# Redesigning a nanobody against a Paraburkholderia DUF3892 protein

Our target was a DUF3892 domain-containing protein from Paraburkholderia.

Target sequence: MEDRWADYLIYEARFDATQTRIIRLRLAIDNGIAVDESGEYLRQDVVSAIKSGSTFATVFQDPGTGDWTFGHQVFLAAVNGVEYVKIGESASEKDDLGDTPSF

Starting nanobody, numbered sequentially: QVQLVESGGGLVQAGGSLRLSCAASGYTDSINVMGWFRQAPGKEREGVAAMFSRSGMRLYADSVKGRFTISRDKGKNTVYLQMDSLKPEDTATYYCAALVVTAGGSREQQWGQGTQVTVSS

Predicted complex (target, then binder):
């Protein structure tokens, strides 16, 4: 876990049919995720925000308590010259958000 | 600016409890997130628990989930960390931290002085 809190928290992700590329993400921020009509963001929005210095992390909600657990910092990584959205140190040629729930 | 003052650290036996407090003063309306980090000797500082100011959302490290509870006193800009079922591996300096958003939109982390928690076996 890093020395600072993430700016945006990813709590659900939708991948394409092959499970290799993020299509959409649901984000939590302070004041909740109330704000666009779906609370959904495109992959390109997240990539652009990371490149501009915003930080992202995955989070998991406990259905019993409603509390959240910090997952992993999200970053951009190049694998064989192609840029992917990842947590952890994975050499796979795909976006990877670990166990983040789908929607 | 925001100033953070921690209290409540100490020595406790394994299985025991402590409650940490952090009082914020200054431009507290600019605080987006308040919470706790900890650092053990020879280890990197890690996040422990956080409370988002407006939503009240609570976020925990997996290692403390179920044992630690963050809470706040809305009237005093104070957050608390109730630490139950303490283990020797919880021994660390605990730092209060606040993520502050400035008028220009910059995000800055502000830190308290730290308070020592020592859990004996």
């Amino acid at each position: 876990m890093e020395d600072r809190w993430a700016d945006y928290l990813i709590y659900e992700a939708r991948f394409d049919a092959t499970q290799t590329r993020i299509i959409r993400l649901r984000l939590a921020i302070d004041n909740g995720i109330a704000v666009d009509e779906s609370g959904e963001y495109l992959r390109q929005d997240v990539v652009s925000a990371i490149k501009s210095g915003s930080t992202f992390a995955t989070v998991f909600q406990d259905p019993g308590t409603g509390d959240w657990t910090f997952g992993h910092q999200v970053f951009l990584a190049a694998v064989n010259g192609v840029e992917y959205v990842k947590i952890g140190e994975s050499a796979s040629e795909k976006d990877d958000l670990g166990d983040t729930p789908s929607f | 600016q925001v100033q953070l003052v921690e209290s409540g650290g100490g020595l406790v036996q394994a299985g025991g409890s402590l409650r940490l407090s952090c009082a914020a003063s200054g431009y507290t309306d600019s605080i987006n997130v308040m919470g706790w980090f900890r650092q053990a000797p020879g280890k990197e500082r890690e996040g422990v628990a956080a409370m988002f100011s407006r939503s009240g959302m609570r976020l925990y490290a997996d290692s403390v989930k179920g044992r630690f509870t963050i809470s706040r006193d809305k009237g005093k800009n104070t957050v608390y960390l109730q630490m139950d079922s303490l283990k020797p591996e919880d021994t660390a300096t605990y730092y209060c931290a606040a993520l502050v958003v400035t008028a220009g939109g910059s995000r800055e982390q502000q830190w308290g002085q730290g308070t020592q928690v020592t859990v004996s076996s």

Every structure and binding outcome here comes from computation rather than experiment.

## 1. A50->D

We began in CDR2, where the binder's A50 rested against the target's W5. With aspartate there, the modelled interaction got far weaker, and no reliable pose emerged. Burying a charge against a tryptophan ring was probably costly.

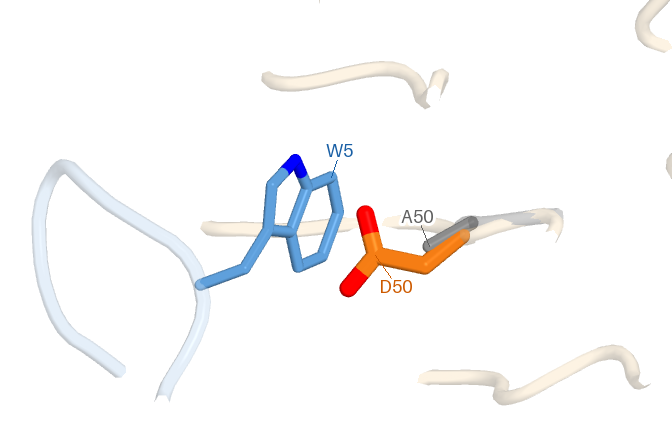
A50->D overlaid on the earlier pose by target W5, with the old side chain gray, the new orange and target residues blue. Throughout, dashed lines are the polar contacts of just the one model drawn; the description keeps to bonds found in a majority of the models.

## 2. L59->I

Further along CDR2, L59 touched the target's W68 and F70. Isoleucine was predicted to bind more tightly, giving us a new lead. It kept both contacts and added target V59 and T69, suggesting that its branching suited this largely hydrophobic strand surface.

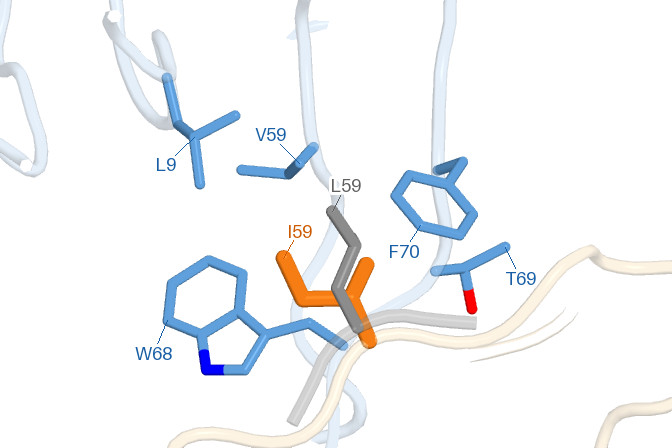
L59->I among target V59, W68, T69 and F70.

## 3. A50->V + A98->R

A50 lay against target W5, which CDR3's A98 only grazed. Changing both made a much poorer predicted binder, without a dependable pose. Either larger side chain might have crowded the tryptophan.

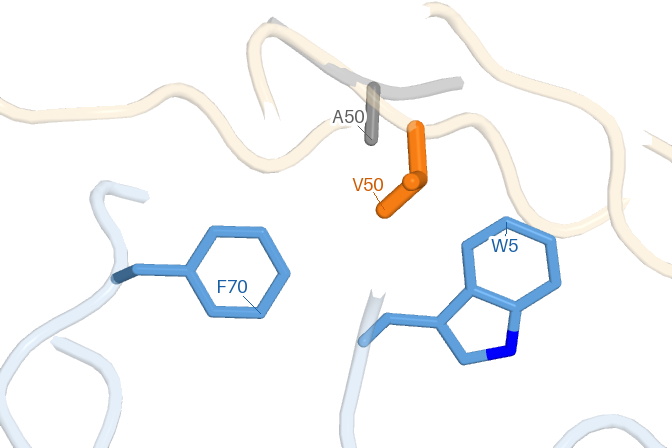
A50->V near target W5 and F70.

## 4. N32->S + I59->Q

CDR1's N32 brushed target D30 and N31, while I59 covered target V59, W68, T69 and F70. The modelled interface deteriorated sharply, leaving the pose uncertain. A polar amide on that hydrophobic patch was the likelier cause, although neither change was tested alone.

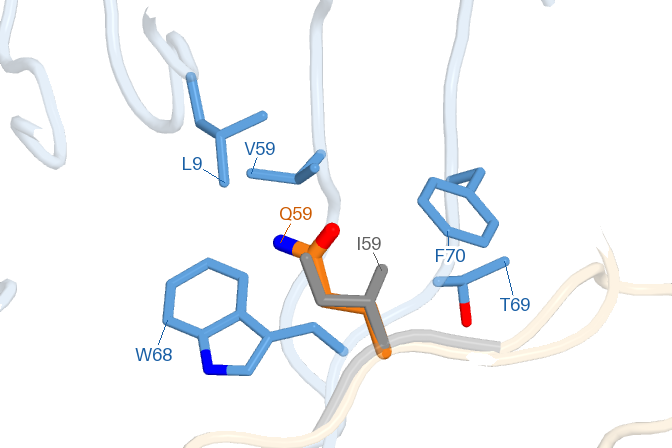
I59->Q overlaid on the earlier pose, facing target V59, W68, T69 and F70.

## 5. L99->E

In CDR3, L99 was another neighbor of target W5. Glutamate proved inferior by the score. It sat near the target's negatively charged D30, and binder V33 lost its own contact with W5. We had probably traded useful packing for repulsion.

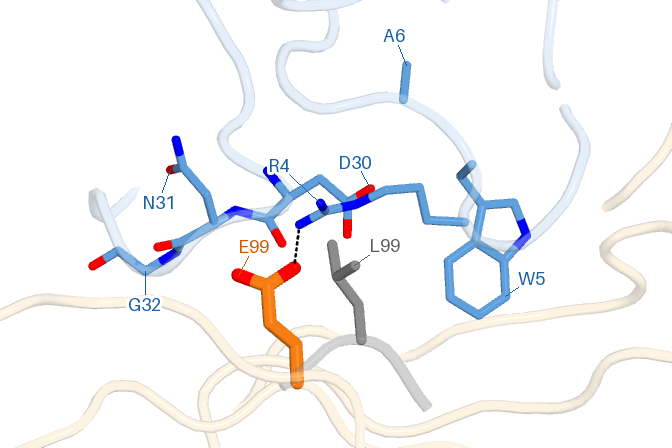
L99->E with target W5 and D30.

## 6. V33->I + F52->D

CDR1's V33 touched target W5, and CDR2's F52 lay against the patch around target L9 and D30. This pair was predicted to bind far more weakly, with no trustworthy pose. Aspartate may have repelled D30, or isoleucine may have crowded W5.

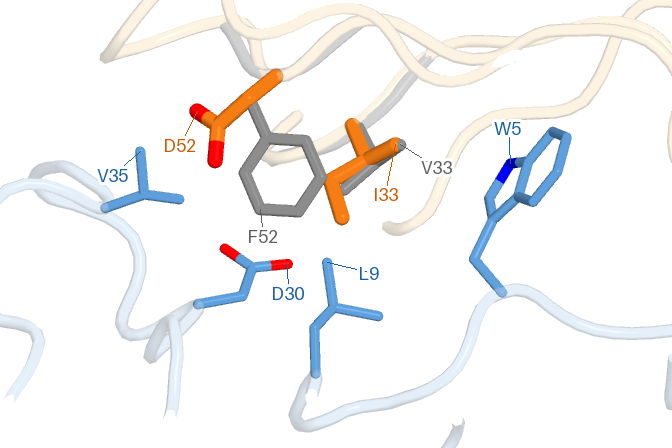
V33->I + F52->D overlaid on the earlier pose, near target W5, L9 and D30.

## 7. A50->G

Here we removed the methyl group that A50 presented to target W5. The modelled interaction got weaker. Glycine scarcely reached the ring, so even that one carbon seemed to provide useful packing.

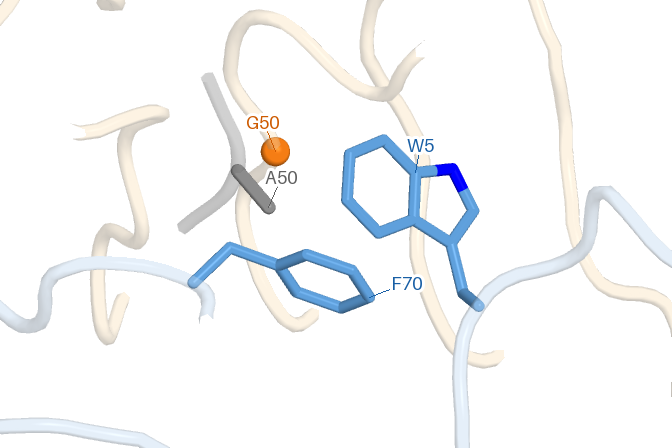
A50->G beside target W5 and F70.

## 8. S55->F

CDR2's S55 had no consistent contact with the target. Phenylalanine there gave a poorer predicted binder. Its ring only skimmed target I29 and D30, apparently gaining little, though the contacts did not explain the decline.

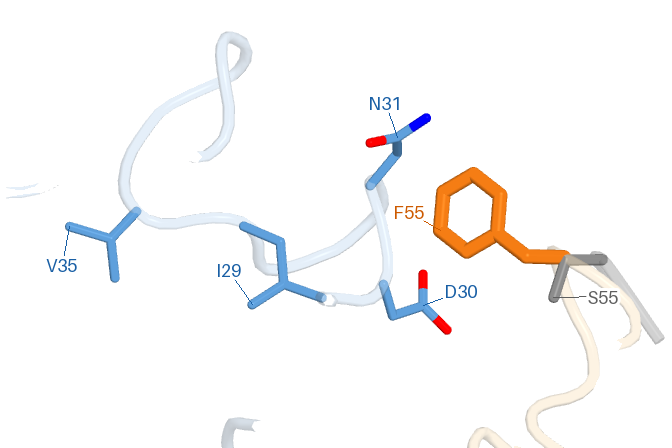
S55->F near target I29 and D30.

## 9. S55->R + R107->E

While S55 had no regular partner, CDR3's R107 touched target D7 and made a backbone hydrogen bond to target R4. The double change was far inferior by the score and yielded no convincing pose. Glutamate beside the acidic D7 was a plausible culprit, but R55 could have contributed.

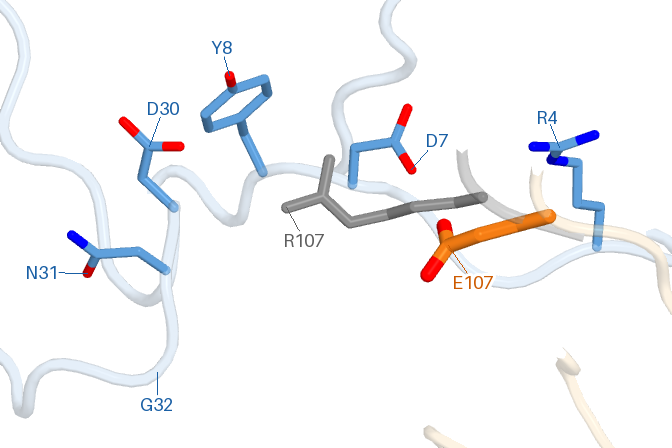
R107->E with target R4, D7 and D30.

## 10. L99->W

We returned to L99 and its contact with target W5. With tryptophan, the modelled interface deteriorated badly, and the binder could not be placed reliably. The larger ring probably did not fit where leucine had.

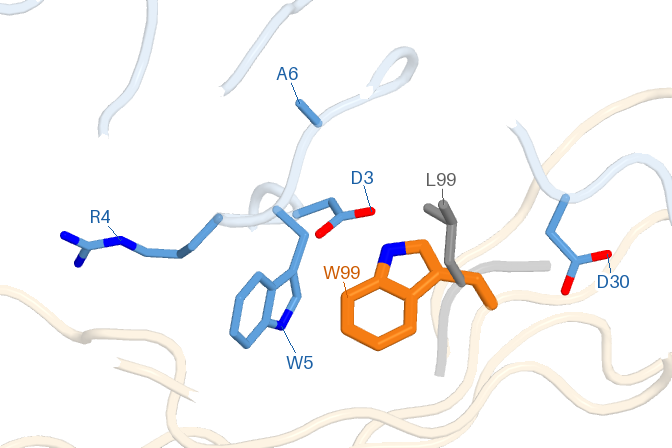
L99->W near target R4, W5 and D30.

## 11. A50->L + S55->N

This round paired A50, against target W5, with S55, which stood clear of the target. Predicted binding was much weaker, and no credible pose remained. S55->N could not be cleared, but the result echoed round 3, hinting that position 50 had little spare room.

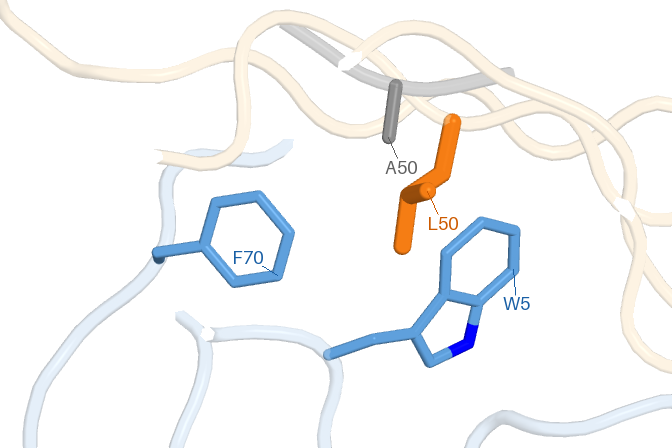
A50->L beside target W5 and F70.

## 12. V33->S

V33 offered target W5 a small hydrophobic surface. Serine made the modelled interaction much weaker. It held no lasting target contact, and the binder also lost R45's salt bridge to target D3 and Q109's hydrogen bond to the W5 backbone. Valine probably helped seat that whole target loop.

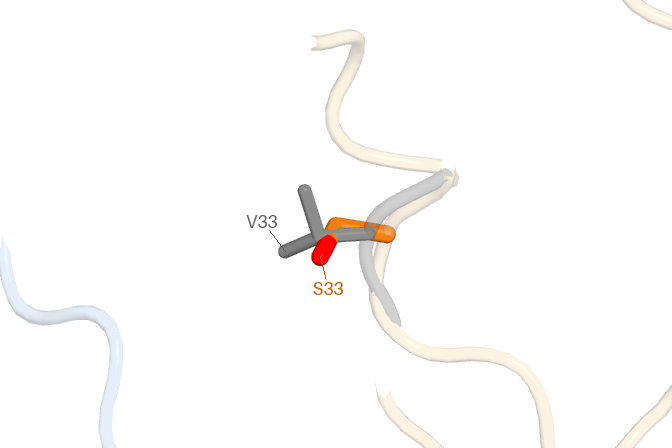
V33->S with the old binder overlaid on the new pose and no target residue close enough to draw.

## 13. S106->R + R107->N

In CDR3, S106 lacked a steady partner, while R107 met target R4 and D7. The modelled interface improved, and we carried both changes forward alongside I59.

R106 hydrogen-bonded to the backbone of target S52. N107 kept the backbone bond to R4 and added a hydrogen bond to D7. Elsewhere, binder A50 gained contact with target F70, and L99 with target R4. The new polar links may have helped, but neither change could take sole credit.

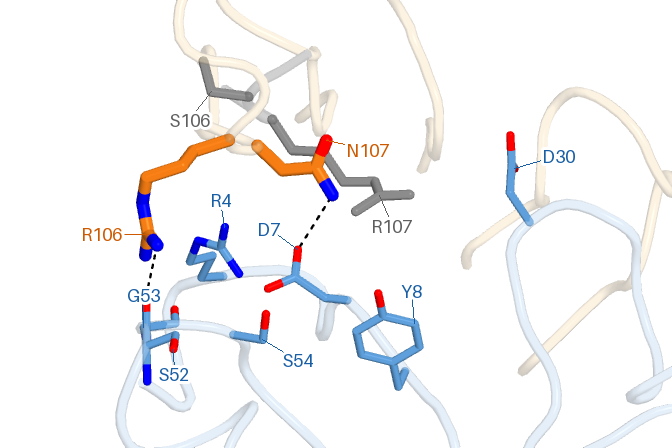
S106->R + R107->N with target R4, D7 and S52.

## 14. F52->L

In the current lead, F52 touched target L9, I29 and D30. The leucine variant was superior by the score and became the current lead. Yet L52 touched only I29, so the contacts did not explain the gain. Perhaps a smaller hydrophobic side chain fitted more comfortably.

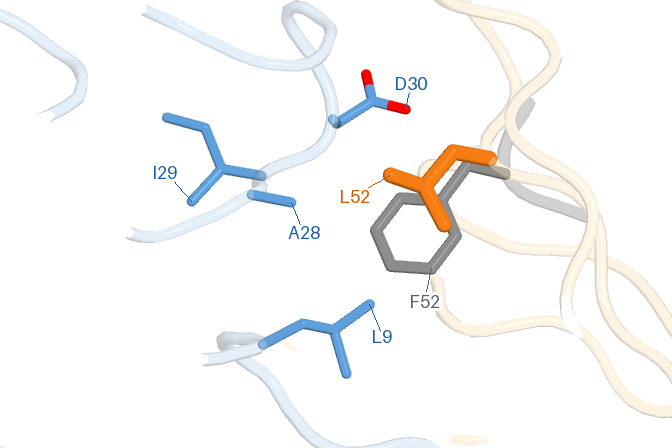
F52->L by target L9, I29 and D30.

## 15. G35->L

The binder's G35, at the edge of CDR1, made only glancing contact with target W5. Leucine produced a far poorer predicted binder. It did pack against W5, but binder A97 lost its backbone hydrogen bond to that residue, while F37 and A50 lost touch with target R4 and F70, respectively. The added bulk seemed to displace the tryptophan.

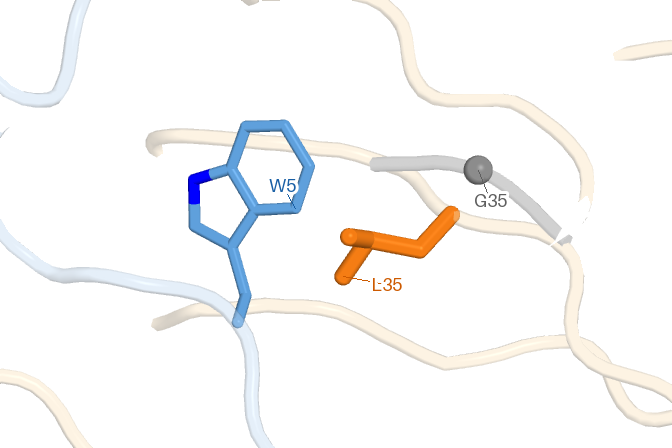
G35->L beside target W5.

## 16. M57->F + A97->N

CDR2's M57 rested on target A28 and W68, and CDR3's A97 both touched target W5 and made a backbone hydrogen bond to it. The variant was predicted to bind much more weakly, and its pose was unresolved. A rigid ring replacing flexible methionine, or a bulkier polar residue beside W5, could have been responsible.

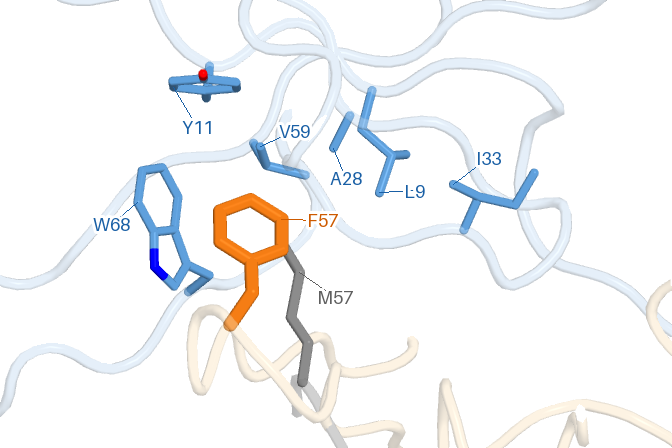
M57->F near target A28 and W68.

## The final design and what the target favors

The best design came from round 14 and carried F52->L + L59->I + S106->R + R107->N. It was a far better predicted binder than the start, with a confidently modelled interface.

Final sequence: QVQLVESGGGLVQAGGSLRLSCAASGYTDSINVMGWFRQAPGKEREGVAAMLSRSGMRIYADSVKGRFTISRDKGKNTVYLQMDSLKPEDTATYYCAALVVTAGGRNEQQWGQGTQVTVSS

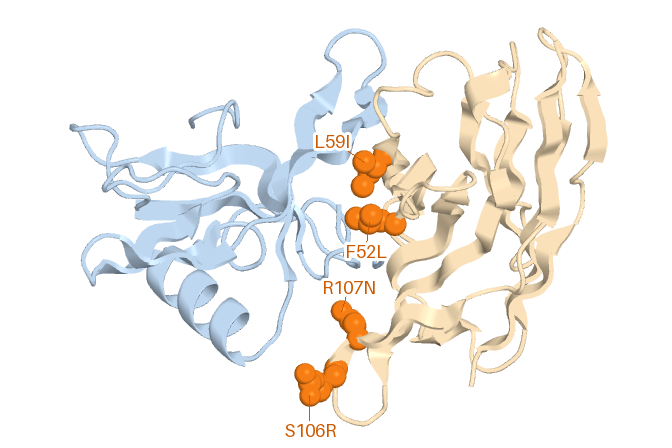
The final complex, with the target pale blue, the binder pale orange and changed side chains as orange spheres.

Above all, the predictions favored a snug, largely nonpolar home for target W5, formed by binder V33, F37, A50, A97, L99 and Q109, with glycine at 35 leaving room. Extra bulk at 35 or 99, acids at 50 or 99, and trimming 33 to serine or 50 to glycine all weakened predicted binding.

Along the target's D67 to F70 strand, the models retained backbone hydrogen bonds from binder R58 and Y60, and preferred isoleucine to leucine at 59. Nearby, they preferred leucine to phenylalanine at binder position 52, against target I29, and did not reward a ring at 55.

Around the edges, target D3, D30 and D67 formed salt bridges with binder R45, R54 and R58, respectively, while target D7 hydrogen-bonded with binder N107. That asparagine was favored together with R106, whose own contact was not evident in the final model. The predictions thus favored positive or neutral polar partners for these aspartates, and argued against placing acids nearby.